Mutating a nanobody against a Bacteroidota response regulator

Our target is a response regulator from Bacteroidota, possibly a single domain of it: MYRNTTAAKTLNCITDIKLIMDKNRIVLLADDDEDDRFIFQEALADVDPSVVFFSSNNGCEALERLGTRGFSPDIIFMDINMPVMNGIECLKKIKESKNYNKIPVIMYSTSGNDDARQECINLGANGFIQKPFSMMKMRDEIKNAMDSLSE

Our starting nanobody, numbered sequentially rather than by an antibody scheme, is: EVQLQASGGGLVQAGGSLRLSCAASGRIDSRYNMAWFRQAPGKEREFVTAILLANGSTSYTDSVKGRFTISRDNAKNTVYLEMNSLKPEDTAVYYCATSRLFFGSGELLASDMQYWGQGTQVTVSS

This is the structural model for those sequences.
């Protein structure tokens, strides 16, 4: 279904990845919930089908992918509650890194009673979204975030 | 540094209309949102409406939908709040505020805002 459409077109070598990243906007989502990743990918494709989408299941996987030669996302959406390394820990490592600290990071959470909102801002997050309940609202959130952080 | 100046408040009868203005100066660009909050006597400051400067997308608290309209004049760095069909419960001090951080289309919190204007009083008589 959705998870295989974009991913099934995965790039075959580092040169292909660099060419795509030079031409298209790159979005990285870190989120441990398969359904949330699926909904996000579908909504992103509806907003801009030319965007290249990557996902990671936790903060460690996100950092490992960021360490891949030639990979440079234009924006990161980061779920707070993830196993192994949560989103706040991951945000801190990204913003402390001179290699990654300029990448915009939007924190992404299921609950409005997440006390981490102010902490994320203080750690250098570029924004915060509460996960919406509908596909239409998800699309609007992604579009507005992309528009606000684009040059 | 951003400075905000809110104006346009006054006394109006129920069912009437008012237009508030918020002029922004300093380093403000398309990354900012602009918002209106209000505070009735004895209550906390509450979100009313916001507009993203990047694309003009708007949001409204439920109690004002269909009656209030936020708009902008980018040439003057000014945001407007057109208030129609005013009710006594709209009586409050209205504040404009802004932040360069992105927040979703849900209601903004007062703690999300980085800069605040002075309030302007709106009084709706029955």
């Amino acid at each position: 279904m959705y998870r295989n459409t974009t991913a099934a077109k995965t790039l075959n070598c580092i040169t292909d990845i660099k060419l795509i990243m030079d031409k298209n906007r790159i979005v990285l989502l870190a989120d441990d919930d398969e359904d949330d990743r699926f909904i996000f990918q579908e909504a992103l494709a509806d907003v801009d089908p030319s965007v290249v989408f990557f996902s990671s299941n936790n903060g460690c996987e996100a950092l490992e992918r960021l360490g891949t030669r030639g990979f440079s996302p234009d924006i990161i959406f980061m779920d707070i509650n993830m196993p192994v390394m949560n989103g706040i820990e991951c945000l801190k490592k990204i913003k402390e890194s001179k290699n990654y600290n300029k990448i915009p990071v939007i924190m992404y959470s299921t609950s409005g009673n997440d006390d981490a909102r102010q902490e994320c801002i203080n750690l250098g997050a570029n924004g915060f979204i509460q996960k919406p309940f509908s596909m239409m609202k998800m699309r609007d959130e992604i579009k507005n975030a992309m528009d606000s952080l684009s040059e | 540094e951003v400075q905000l100046q809110a104006s346009g408040g006054g006394l109006v009868q129920a069912g009437g209309s008012l237009r508030l203005s918020c002029a922004a100066s300093g380093r403000i660009d398309s990354r900012y949102n602009m918002a209106w909050f209000r505070q009735a006597p004895g209550k906390e400051r509450e979100f009313v409406t916001a507009i993203l400067l990047a694309n003009g997308s708007t949001s409204y608290t439920d109690s004002v939908k269909g009656r209030f309209t936020i708009s902008r004049d980018n040439a003057k760095n000014t945001v407007y709040l057109e208030m129609n069909s005013l009710k006594p419960e709209d009586t409050a001090v209205y504040y404009c505020a802004t932040s360069r951080l992105f927040f979703g289309s849900g209601e903004l919190l007062a703690s999300d805002m980085q800069y605040w204007g002075q309030g302007t009083q709106v009084t709706v008589s029955s």

All the structures and binding outcomes here are computed, and none is measured.

The first trial makes L101K, F103D and S105L in the nanobody's CDR3 loop. The modeled complex suggests that these greatly loosen binding compared with the starting design, our template. Originally, L101 rests against target I121 and N126, F103 against target R117, I121 and F128, and S105 hydrogen-bonds to target E141. The variant has no reliable pose. Putting charges on a partly greasy surface may be costly, but we cannot separate the three mutations.

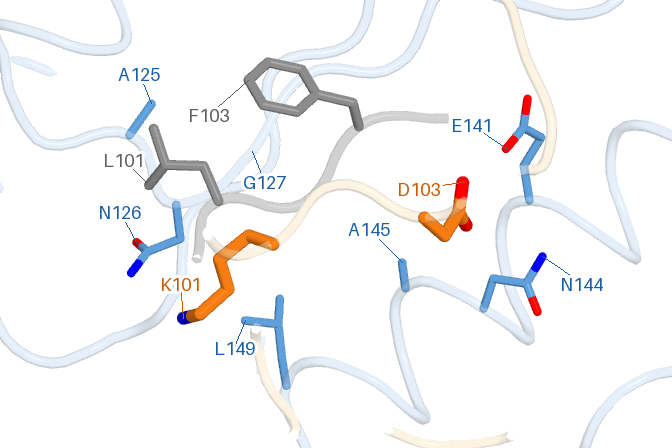
F103D and L101K are laid onto the template's pose with target N126, E141 and N144, old side chains in gray, new in orange and target residues in blue. Throughout, dashed lines are the polar contacts of just the one model drawn; a bond that most other predictions lack is treated as absent in the text.

Next comes F102L alone, after which the binder is predicted to show a large loss in affinity. The template's F102 nestles among target I106, I129, N144 and A145, while its backbone pairs with those of target N126 and F128. With leucine, no dependable pose emerges. Being hydrophobic is apparently not enough here, and the ring's size and shape probably matter.

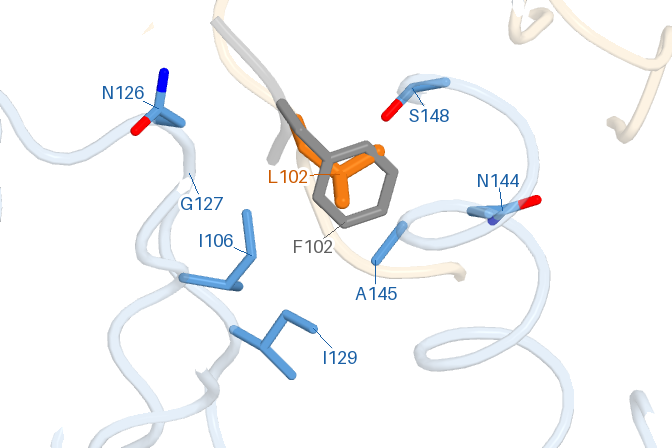
F102L is shown with target I106, I129, N144 and A145.

We then evaluate R31N, F103L and G104F, which badly hurt predicted binding. The nanobody shifts, L103 finds no lasting contact, and N55 in CDR2 loses its hydrogen bonds to target N144 and D147. G104 bonds to the backbone of target F128, whereas F104 lies against target I106, G127, I129 and A145. That is largely the site binder F102 fills in the template, so the new ring may compete for it.

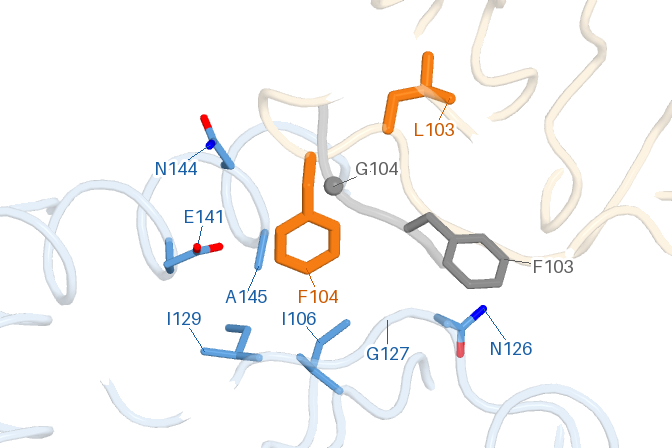
G104F and F103L are shown with target I106, I129 and A145, the old binder laid onto the new pose.

Under N55D, L101F and F102Y, modeled binding is far worse. The variant cannot be placed with confidence, so we can only reason from the template. Aspartate at 55 would face the acidic target D147, and tyrosine would bring a hydroxyl into the mostly nonpolar surroundings of binder F102.

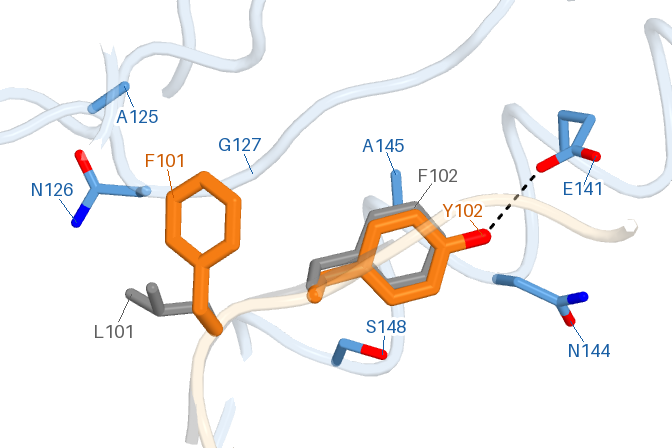
F102Y and L101F appear with target N126, G127, N144 and A145.

With R31D and F102L, the predicted interaction is severely undermined, and again no clear pose forms. Binder R31 only grazes target S148 and L149. Since F102L does comparable damage alone, we learn little about the aspartate.

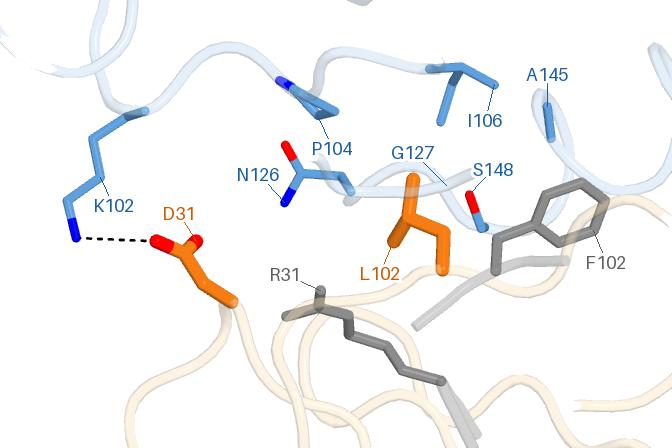
F102L and R31D appear with target K102, I106, N126 and A145.

For L52R and L101N, the modeled complex suggests essentially no change in binding, so the template stays. Arginine leans on target N144 as L52 does, and asparagine keeps the contacts of L101 with target I121 and N126. Both positions seem able to accept a polar side chain.

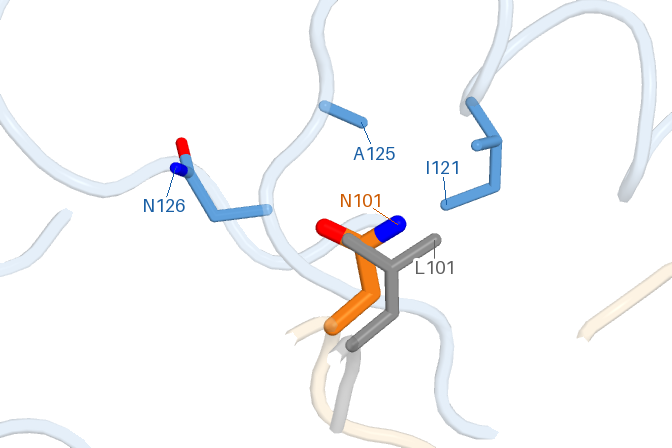
L101N is shown with target I121, A125 and N126.

After N33T in CDR1, the binder is expected to gain affinity, and this variant becomes the template. Neither asparagine nor threonine touches the target consistently. Binder F102 picks up a contact with target L149, but the contacts offer no direct explanation for the gain.

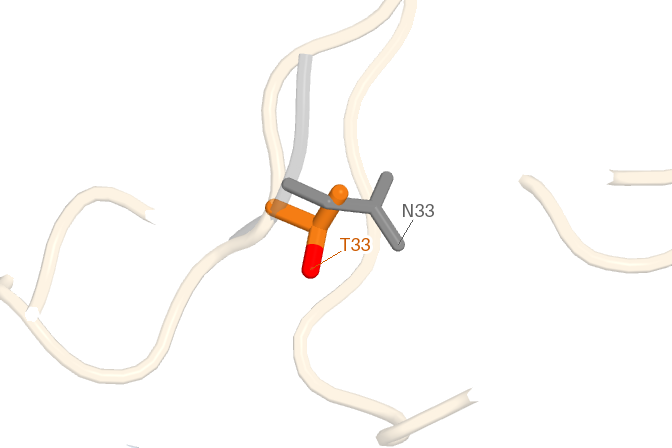
N33T is shown with no target residue near enough to draw.

Now we evaluate G106L and L109Y, which help predicted binding and are both carried forward. Where glycine has no stable contact, L106 reaches target R117, F128, I129 and Q130. Y109 lies against target D114 and R117, like the leucine it replaces. The backbone of binder E107 gains a hydrogen bond to target R117, while G104 loses its bond to target F128. Covering more surface may explain the gain, though neither mutation is tested alone.

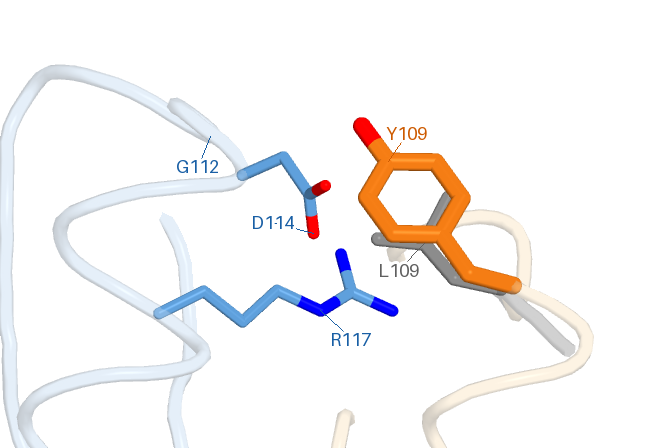
L109Y appears with target G112, D114 and R117.

Under A54K, F103V and S105K, computed binding is much worse, with no trustworthy pose. Lysines might seem suited to target D147 and E141, the partners of A54 and S105. But lysine is much longer than either residue, and valine probably cannot span target R117, I121 and F128 as the ring does. Any of these could contribute.

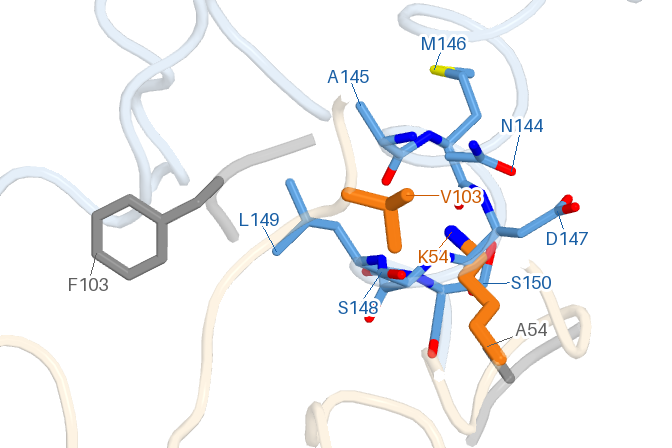
F103V and A54K are laid onto the template's pose, with target N144 through S150.

Due to R31Q, A54Q and G104V, the modeled interaction is undermined. The nanobody moves: Q54 bonds to the backbone of target S148 instead of resting on D147, and the V104 backbone bonds to target N144. Meanwhile, binder N55 loses its bonds to target N144 and D147. Perhaps a branched side chain at 104 fits the original loop shape poorly.

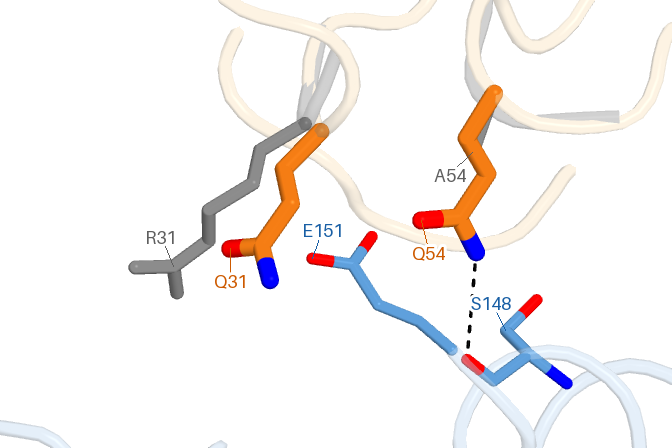
A54Q and R31Q appear with target S148 and E151, the old binder laid onto the new pose.

The next trial combines N55D, E107D and L108Y, and the modeled complex suggests looser binding. Binder residue 55 trades its hydrogen bonds to target N144 and D147 for a salt bridge with K143, but its negative charge now sits beside D147. Positions 107 and 108 meet target R117 as before. Repulsion and lost hydrogen bonds plausibly outweigh the new bridge.

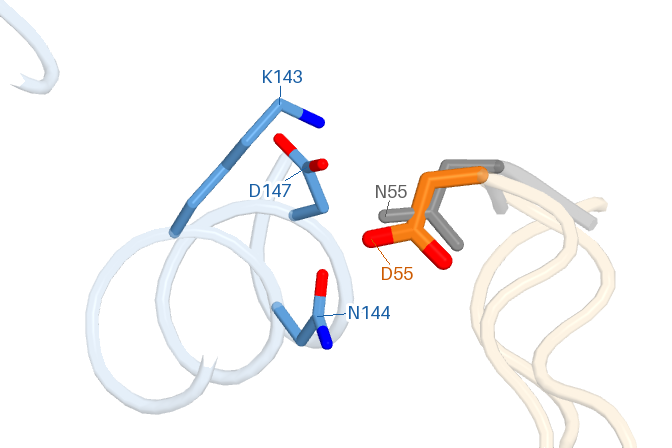
N55D is shown with target K143, N144 and D147.

After R100S, L108F and M113L, the prediction is a gain in affinity, and all three join the template. S100 and L113 make no persistent target contact, and F108 only brushes target R117. Elsewhere, binder G104 regains its backbone bond with target F128, and binder S111 bonds to target D114 and rests on Q118, although F102 and L106 give up some packing. The effect may be indirect, through the shape of CDR3.

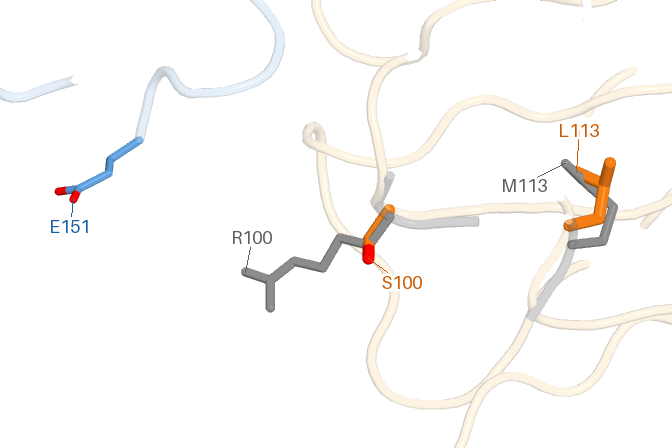
R100S and M113L appear with target E151.

We evaluate S105V alone, which sharply hurts predicted binding. Serine holds target E141 through both its backbone and its hydroxyl. Valine has no hydroxyl, and in a shifted pose it merely skims target N126, G127 and F128, while binder F102 loses its backbone pairing with target N126. This small polar residue seems to help keep the loop aligned.

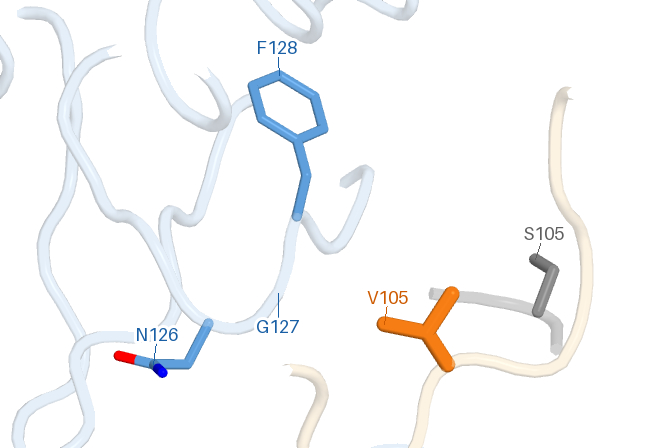
S105V is shown with target N126, G127 and F128, the old binder laid onto the new pose.

Under S57K, modeled binding is about the same, and we keep the serine. Its hydrogen bond to target N144 gives way to lysine lying against the same residue, so that bond appears replaceable.

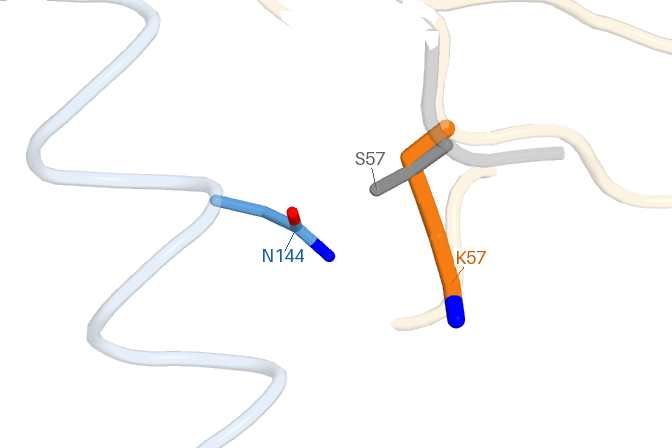
S57K appears with target N144.

With A54H, F103Y and Y109H, the computed interaction is greatly undermined. In the template, these positions touch target D147, the R117, I121 and F128 patch, and D114 and R117, respectively. The variant has no convincing pose. An added hydroxyl at 103 may suit that patch poorly, but either histidine could also be responsible.

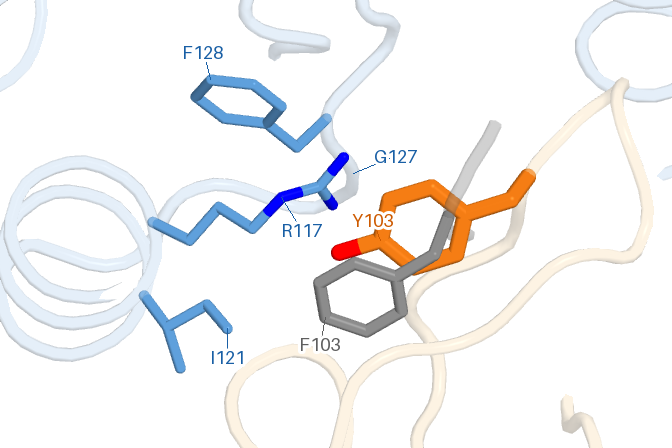
F103Y is shown with target R117, I121, G127 and F128.

For G104H, S105N and S111H, the modeled complex suggests much looser binding. H104 keeps the backbone bond to target F128 and adds contacts with Q130 and E141. N105 retains only the backbone bond to target E141, and H111 bonds to target Q118 instead of D114. The lost serine bonds may matter, but the contacts do not readily explain so large a drop.

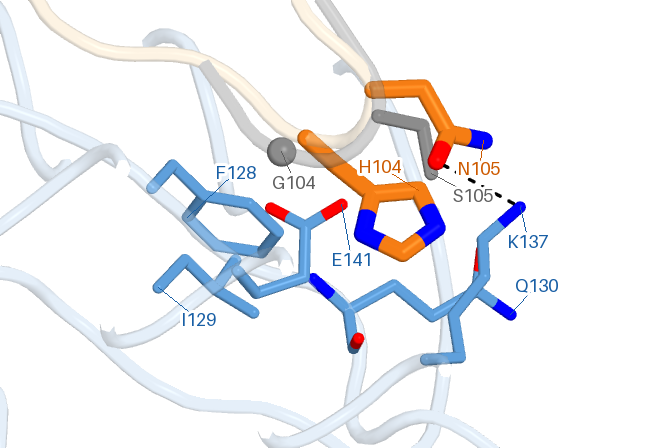
G104H and S105N appear with target F128, Q130 and E141.

After F103R alone, the binder is expected to lose a great deal of affinity, and its pose becomes uncertain. A ring lying against target R117, I121 and F128 is replaced by a positive side chain, which would probably repel R117 and cover the two nonpolar residues poorly.

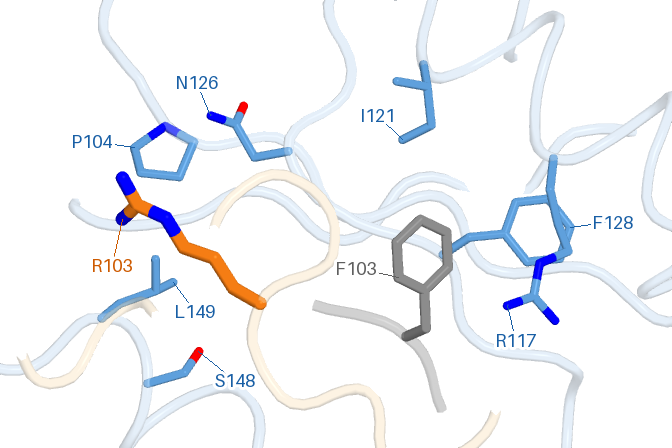
F103R is laid onto the template's pose, with target R117, I121 and F128.

The best design overall therefore carries N33T, R100S, G106L, L108F, L109Y and M113L. It has a confidently modeled interface and is predicted to bind far better than the start.

Its sequence is: EVQLQASGGGLVQAGGSLRLSCAASGRIDSRYTMAWFRQAPGKEREFVTAILLANGSTSYTDSVKGRFTISRDNAKNTVYLEMNSLKPEDTAVYYCATSSLFFGSLEFYASDLQYWGQGTQVTVSS

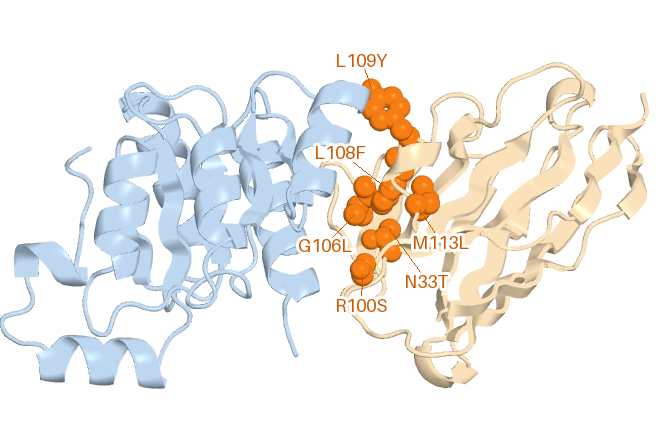
The whole final complex shows the target in pale blue and the binder in pale orange, with side chains that differ from the start as orange spheres.

So what does this target want? The predictions favor a CDR3 whose backbone pairs with target N126 and F128. They favor phenylalanine at binder 102, against target I129, N144 and A145, phenylalanine at 103, against target R117, I121 and F128, and serine at 105, bonding to target E141. Single mutations support each of these three choices.

Combined mutations suggest, less firmly, keeping glycine at binder 104 and a neutral asparagine at 55 beside target N144 and D147. Binder Y109, S111 and D112 engage the target helix carrying D114, R117 and Q118, while binder 52, 57 and 101 tolerate some change. The predictions also favor T33, the pairing of L106 with Y109, and S100, F108 and L113 as a group, although of these only Y109 is a clear contact in the final interface.

What they disfavor is leucine at binder 102, a charge at 103, losing the hydroxyl at 105 and, more tentatively, bulk at 104 or an acid facing target D147. Every predicted gain here leaves binder residues 102 to 105 intact and adjusts the positions around them.